Antibody Fv mutations against an ACT domain-containing protein from Aeromicrobium

The starting design is an antibody Fv that sits across a helix and the N-terminal loop of an ACT domain-containing protein from Aeromicrobium. All structures and binding effects described here are computed, and none is measured.

Target: MNQQVRPRPAEAGPRAYVVTVSVTANDHGADLLTIASVLHRRGVQVVEADLARPVDGCRVFSATIVSDPARAWTVLRTLENRVDVLGADLFEALDTRVRLAS

Starting design: VH: QVQLVQSGSELKKPGASVKVSCKASGYTITNQPMNWVRQAPGQGLEWMGWIFKPMNTATYAQGFTGRFVFSLDTSVSTAYLQISSLKAEDTAVYYCARTQEDDDEGDSTGYAMDVWGQGTTVTVSS VL: DIQMTQSPSTLSASVGDRVTITCRASQSINSFLAWYQQKPGKAPKLLIYKASSLQSGVPSRFSGSGSGTEFTLTISSLQPDDFATYYCQQGLNLPLTFGQGTKLEIK

Computed backbone of the complex, before any changes:
């Protein structure tokens, strides 16, 4: 596991992340409410979001969030552990033009 | 019982190094950020930064990005703070403090620090 | 960085008094605010998290309120054991920041 890698030093400050989530689609929109509720409860700033149309009973949600790494990781873990989530991914956005939209 | 036990006080000369240990018991040390907090004599609390193993990062407040190094040894459930090239102004009490777990509803508790070590006094004098 | 300003810096009160300490953030921190008590020679102790949630084992005479930029810690009936220094701390953005402290002295 990557636990053998020494921690990289970082200066405190907000970073931009893209979270991508595949969910089972449903007729009542609970998939969107599920994801939005996780983002809201974690206090991340959402810069933009996209919810794709269902394909074969699945939907993909993507969001660009501004957060520290620990809060971003917690968002990922929370989404991954839900029964209606088929998978989730998180990566740091390297485009600094997005991080200060507000 | 969740507990953080720090290594004993240190008396050092300028230019030396010190390594403060913080041993955790009663929980898994890697699941929450481990904070380091400084308190100079007669002064308030100052967040130095934290180490967060799942993202493999050690994050430092400005002013702590040079001579201060956080590390973690999960095999002995111990966090470390190393200060190199000690200066007189490094004289302070150094605390480790764990970030509080999410509440029962899975909501963030706002990075409150719910368990603190007893503190390690580092005195730097000629 | 989010600046946290406490008032008053020092407060003198008698046993049985209702005491209020104020903490102001330089920008909104939602409800991500913690209060700590620190006695001389001891580590800080968490009293309140998420602005108003009482930490387990903390006496119910302590309460917190507020959101956004203005927050208060209230001790409803001051006890001799309550003299200490109190700190607020925001937990929305890194770096985490503390208020400068309020020293509560018992008359």

Numbering runs sequentially along each chain. Antibody residues are marked heavy-chain or light-chain, and unmarked residues belong to the target. CDR-H2 rests on the helical residues P69, A70 and W73, and joins the neighbouring framework in forming backbone hydrogen bonds to the loop at R8, A10 and A12. CDR-H3 reaches R41, R42, D68 and R71, while the light chain meets A12, G43, D68 and R71. Each candidate is made from the reference, the best design so far, and compared with it.

Candidate 1. Heavy-chain W50K replaces a CDR-H2 tryptophan that lies against D68 and A70. Predicted binding is greatly reduced, and the mutation is dropped. The complex has no reliable modelled arrangement. Lysine could in principle pair with D68, but that probably cannot make up for losing a broad, rigid ring at the start of the helix.

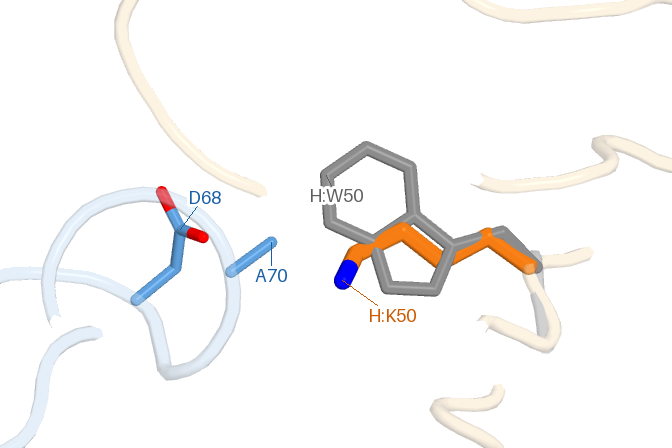
Heavy-chain W50K is overlaid on the reference pose near D68 and A70, with the old side chain gray, the new one orange and target residues blue. Dashes in these pictures mark polar contacts in a single prediction; the description keeps to bonds found in a majority of the models.

Candidate 2. Heavy-chain F52I changes the CDR-H2 phenylalanine touching A70 and W73. Predicted binding is reduced, so the reference stands. The Fv cannot be placed with confidence, leaving the new contacts unknown. Isoleucine is also hydrophobic, but its shorter, branched shape may cover this helix face less well than a flat ring.

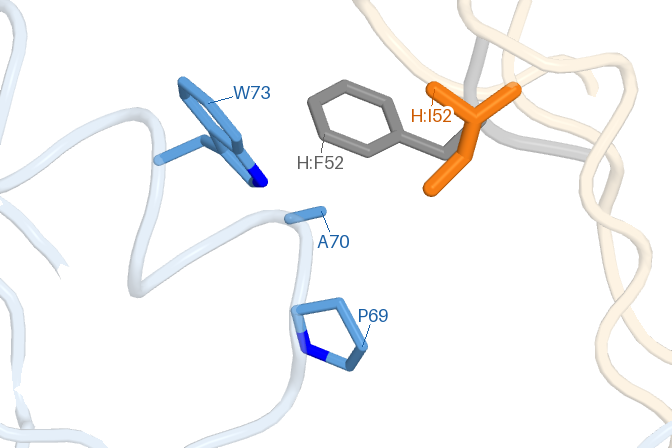
Heavy-chain F52I is shown with P69, A70 and W73.

Candidate 3. Heavy-chain I29L alters a CDR-H1 residue with no consistent target contact. Predicted binding is improved, and this becomes the reference. The leucine also stays off the target, but heavy-chain N31 now touches W73, light-chain F32 touches R42 and light-chain L92 touches G43. The effect appears indirect, perhaps through a change in how the CDR loops settle.

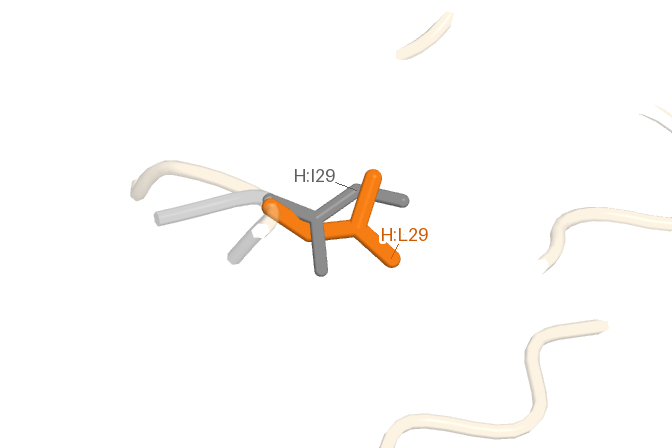
Heavy-chain I29L is shown with no target residue near enough to draw.

Candidate 4. In heavy-chain P54M/D107M, the original CDR-H2 proline contacts W73 and the CDR-H3 aspartate forms a salt bridge with R41. The pair reduces predicted binding and is not kept. Each methionine touches the same partner as before, but the salt bridge is gone, and nearby contacts shift, with heavy-chain N31 leaving W73. Lost charge pairing or lost proline rigidity could be responsible, and the two are not separated here.

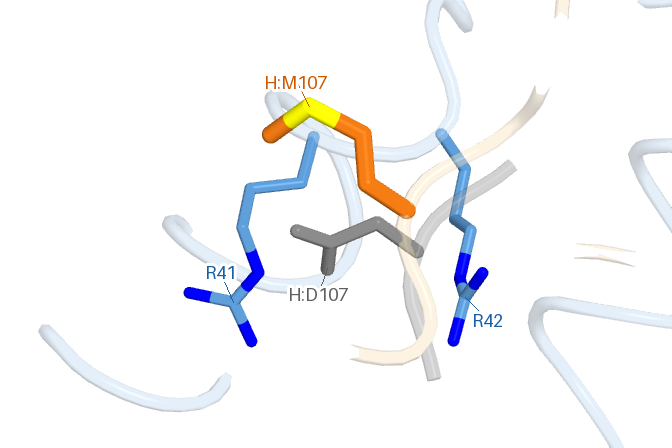
Heavy-chain D107M is shown with R41 and R42.

Candidate 5. This combines heavy-chain Y111D with light-chain P95V. The CDR-H3 tyrosine lies against D68 and R71, hydrogen bonding to D68 and the R71 backbone, while the CDR-L3 proline touches A12. Predicted binding is sharply reduced, and both mutations are discarded. No dependable binding pose emerges. Exchanging a well-connected ring for a negative charge beside D68 is a plausible cause, though the proline change may contribute.

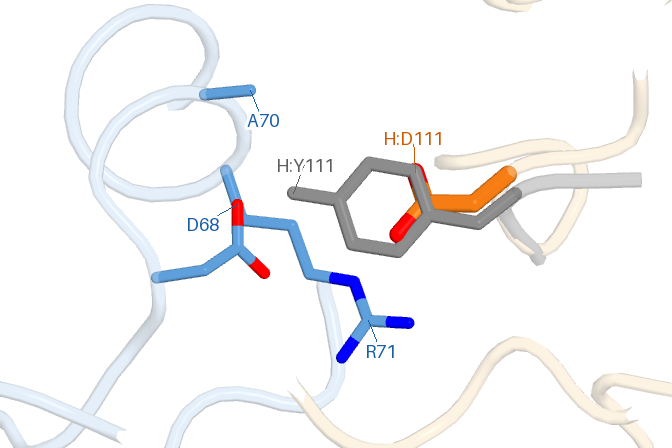
Heavy-chain Y111D is shown with D68, A70 and R71.

Candidate 6. Heavy-chain N56K is paired with light-chain G91F. The CDR-H2 asparagine touches P7 and shares a backbone hydrogen bond with R8, and the CDR-L3 glycine bonds through its backbone to R71. With predicted binding reduced, the reference is retained. The lysine only grazes P7 and R8, whereas the phenylalanine preserves the R71 bond. A positive charge may suit this arginine-bearing loop poorly, or the added ring may strain CDR-L3.

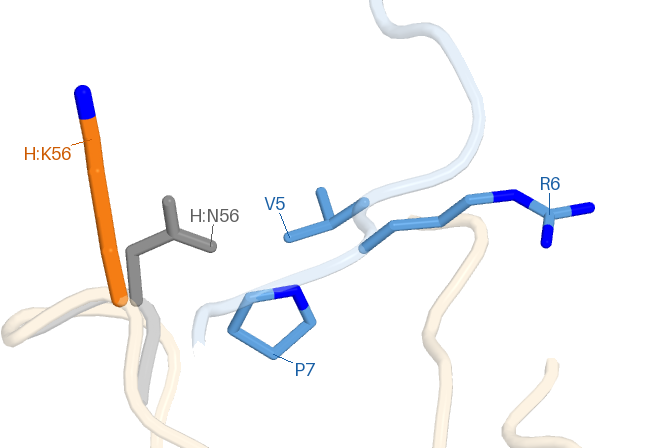
Heavy-chain N56K is shown with V5, R6 and P7.

Candidate 7. Heavy-chain F52Y/T57F adds a hydroxyl to the ring that meets A70 and W73, and replaces a CDR-H2 threonine that just brushes P7 and R8. Predicted binding is reduced, and neither mutation carries forward. The tyrosine keeps both partners and the new phenylalanine reaches R8, A10 and P69, although heavy-chain N31 loses W73. The contacts do not clearly explain the outcome or show which mutation matters.

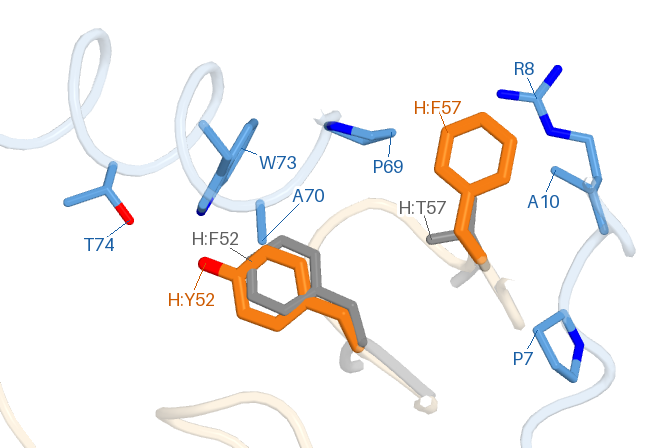
Heavy-chain F52Y/T57F is shown with P7, R8, A10, P69, A70, W73 and T74.

Candidate 8. Heavy-chain K53L/T59L changes two CDR-H2 residues, a lysine with no lasting target contact and a threonine touching A12. Together they improve predicted binding and enter the reference. Heavy-chain L53 meets V5, and heavy-chain L59 spans A10, A12 and P69. Heavy-chain W47 gains A12 and heavy-chain T57 gains P69, while both backbone bonds to R8 and the light-chain P95 contact with A12 disappear. Better coverage of small nonpolar residues probably outweighs these losses, though neither leucine can be credited alone.

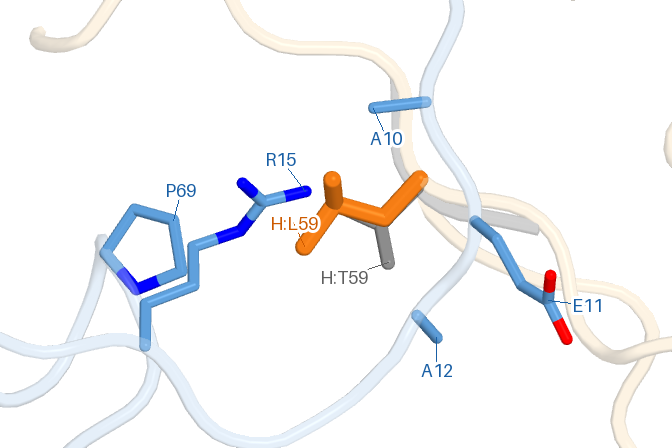
Heavy-chain T59L is shown with A10, E11, A12, R15 and P69.

Candidate 9. Heavy-chain T109D puts an acid in CDR-H3 where threonine makes no regular target contact. Predicted binding is improved, making this the reference. The aspartate lies against R42, forms a salt bridge with it and hydrogen bonds through its backbone to R71. Light-chain F32 also gains R71, while heavy-chain D107 loses its salt bridge with R41. A negative charge seems well placed between R42 and R71, enough to offset that loss.

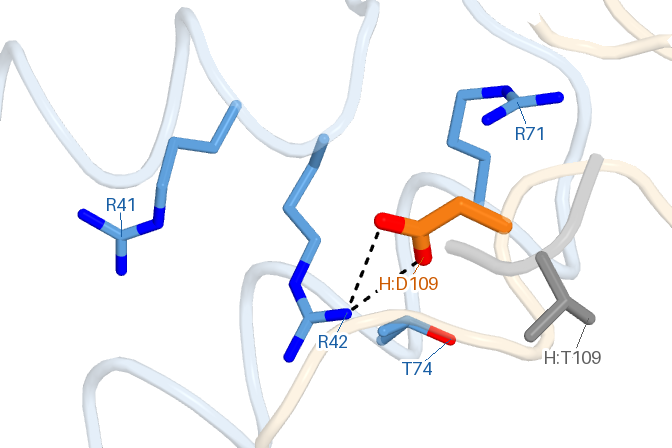
Heavy-chain T109D is shown with R41, R42, R71 and T74.

Candidate 10. Heavy-chain L59F enlarges the leucine spanning A10, A12 and P69. The result is reduced predicted binding, so leucine stays. Phenylalanine touches only A12, heavy-chain W47 loses A12, and heavy-chain Y60 loses its backbone bonds to A10 and A12. The ring is probably too bulky and displaces the target's loop from the framework.

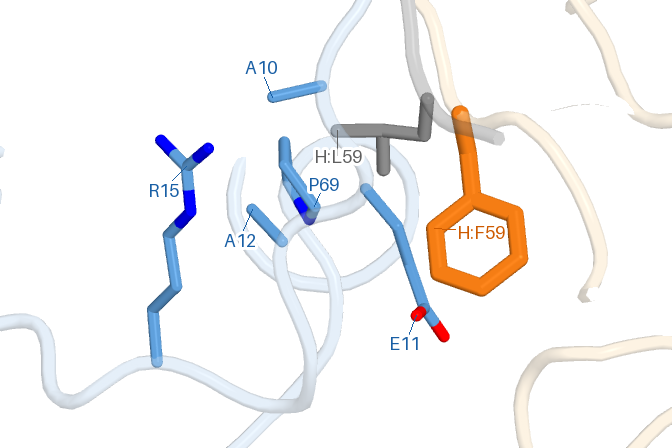
Heavy-chain L59F is shown with A10, E11, A12, R15 and P69.

Candidate 11. Light-chain L92R replaces a CDR-L3 leucine whose backbone bonds to R71. Predicted binding is essentially unchanged, and the mutation is not adopted. The arginine instead hydrogen bonds to the G43 backbone, while bringing its positive charge close to R71. The new bond and the repulsion may roughly cancel.

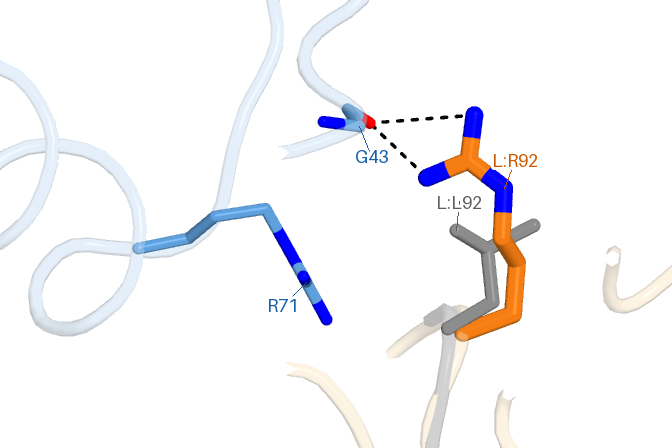
Light-chain L92R is shown with G43 and R71.

Candidate 12. Heavy-chain N56F changes an asparagine that now touches only P7. Predicted binding stays about level, and the reference remains. Phenylalanine keeps P7 and adds V5. The ring is tolerated, but extra contact with a possibly mobile terminal loop may be worth little.

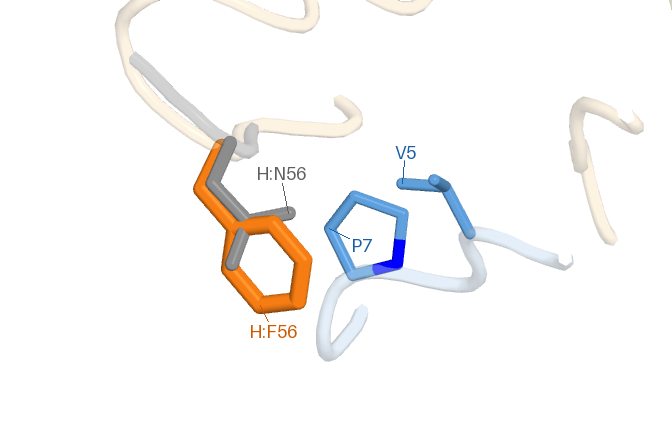
Heavy-chain N56F is shown with V5 and P7.

Candidate 13. Heavy-chain D109Q substitutes a longer, neutral side chain for the aspartate that pairs with R42 and bonds to R71. This reduces predicted binding, and aspartate is kept. Glutamine has no R42 contact and only skims R71, which light-chain F32 also loses. Since neither threonine nor glutamine matches aspartate, the charge probably matters more than polarity alone.

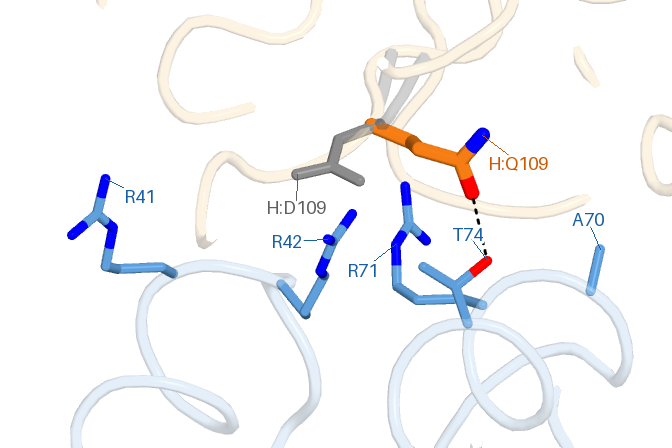
Heavy-chain D109Q is shown with R41, R42, A70, R71 and T74.

Candidate 14. Heavy-chain F52V puts a small branched residue in place of the ring against A70 and W73. Predicted binding is reduced by a large margin, leaving the reference in place. Valine holds no stable target contact, and heavy-chain M55, T57 and V69 lose Y17, P69 and R6 respectively. The ring likely helps seat the surrounding surface as well as making its own contacts.

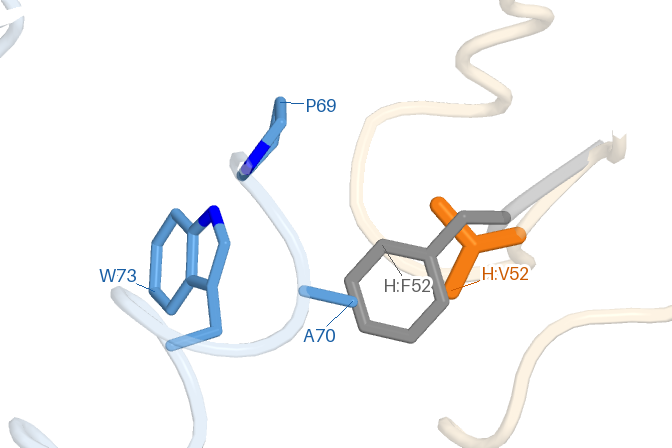
Heavy-chain F52V is shown with P69, A70 and W73.

Candidate 15. Heavy-chain F52M offers a flexible side chain where phenylalanine meets A70 and W73. Predicted binding is reduced, and phenylalanine is retained. Methionine keeps A70 but misses W73, while heavy-chain L53 loses V5 and heavy-chain V69 loses R6. Alongside isoleucine and valine, this suggests that hydrophobicity cannot substitute for the ring's size and shape.

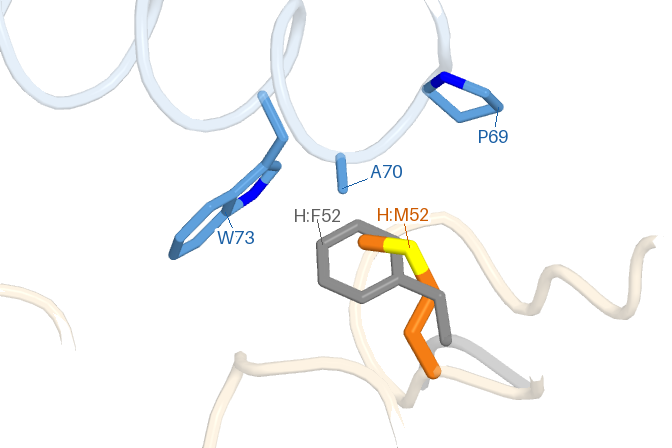
Heavy-chain F52M is shown with P69, A70 and W73.

The best design overall is candidate 9, carrying heavy-chain I29L/K53L/T59L/T109D and the original light chain. Its predicted binding is greatly improved over the start, and its interface is modelled with confidence.

Final design: VH: QVQLVQSGSELKKPGASVKVSCKASGYTLTNQPMNWVRQAPGQGLEWMGWIFLPMNTALYAQGFTGRFVFSLDTSVSTAYLQISSLKAEDTAVYYCARTQEDDDEGDSDGYAMDVWGQGTTVTVSS VL: DIQMTQSPSTLSASVGDRVTITCRASQSINSFLAWYQQKPGKAPKLLIYKASSLQSGVPSRFSGSGSGTEFTLTISSLQPDDFATYYCQQGLNLPLTFGQGTKLEIK

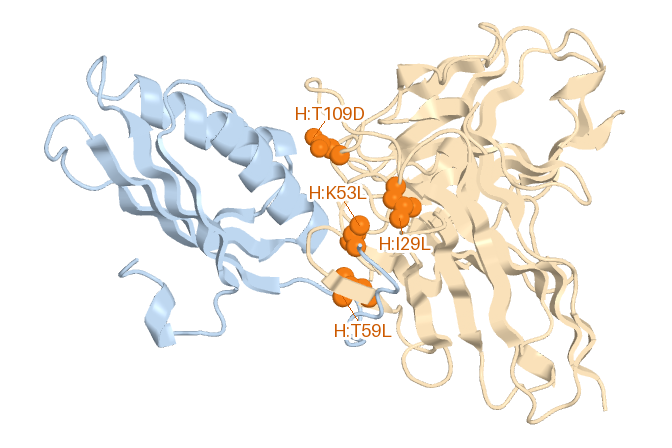
The final complex is shown with the target pale blue, the Fv pale orange and the mutated side chains as orange spheres.

The predictions favor aromatic coverage of the target surface from D68 to W73. Heavy-chain W50 and F52 carry this region, and heavy-chain Y111 adds hydrogen bonds, although it is changed only in a pair. Lysine at heavy-chain 50 and non-aromatic replacements at heavy-chain 52 are best avoided, and tyrosine at the latter position is unresolved.

Along the N-terminal loop, the predictions favor leucines together at heavy-chain 53 and 59, covering V5, A10, A12 and P69. Heavy-chain 59 needs a moderate size that preserves the backbone bonds of heavy-chain Y60, so phenylalanine is disfavored there. Near R42 and R71, the favored residue is aspartate at heavy-chain 109 rather than a neutral polar one. Leucine at heavy-chain 29 appears to help indirectly, while phenylalanine at heavy-chain 56 and arginine at light-chain 92 make new contacts without a predicted gain.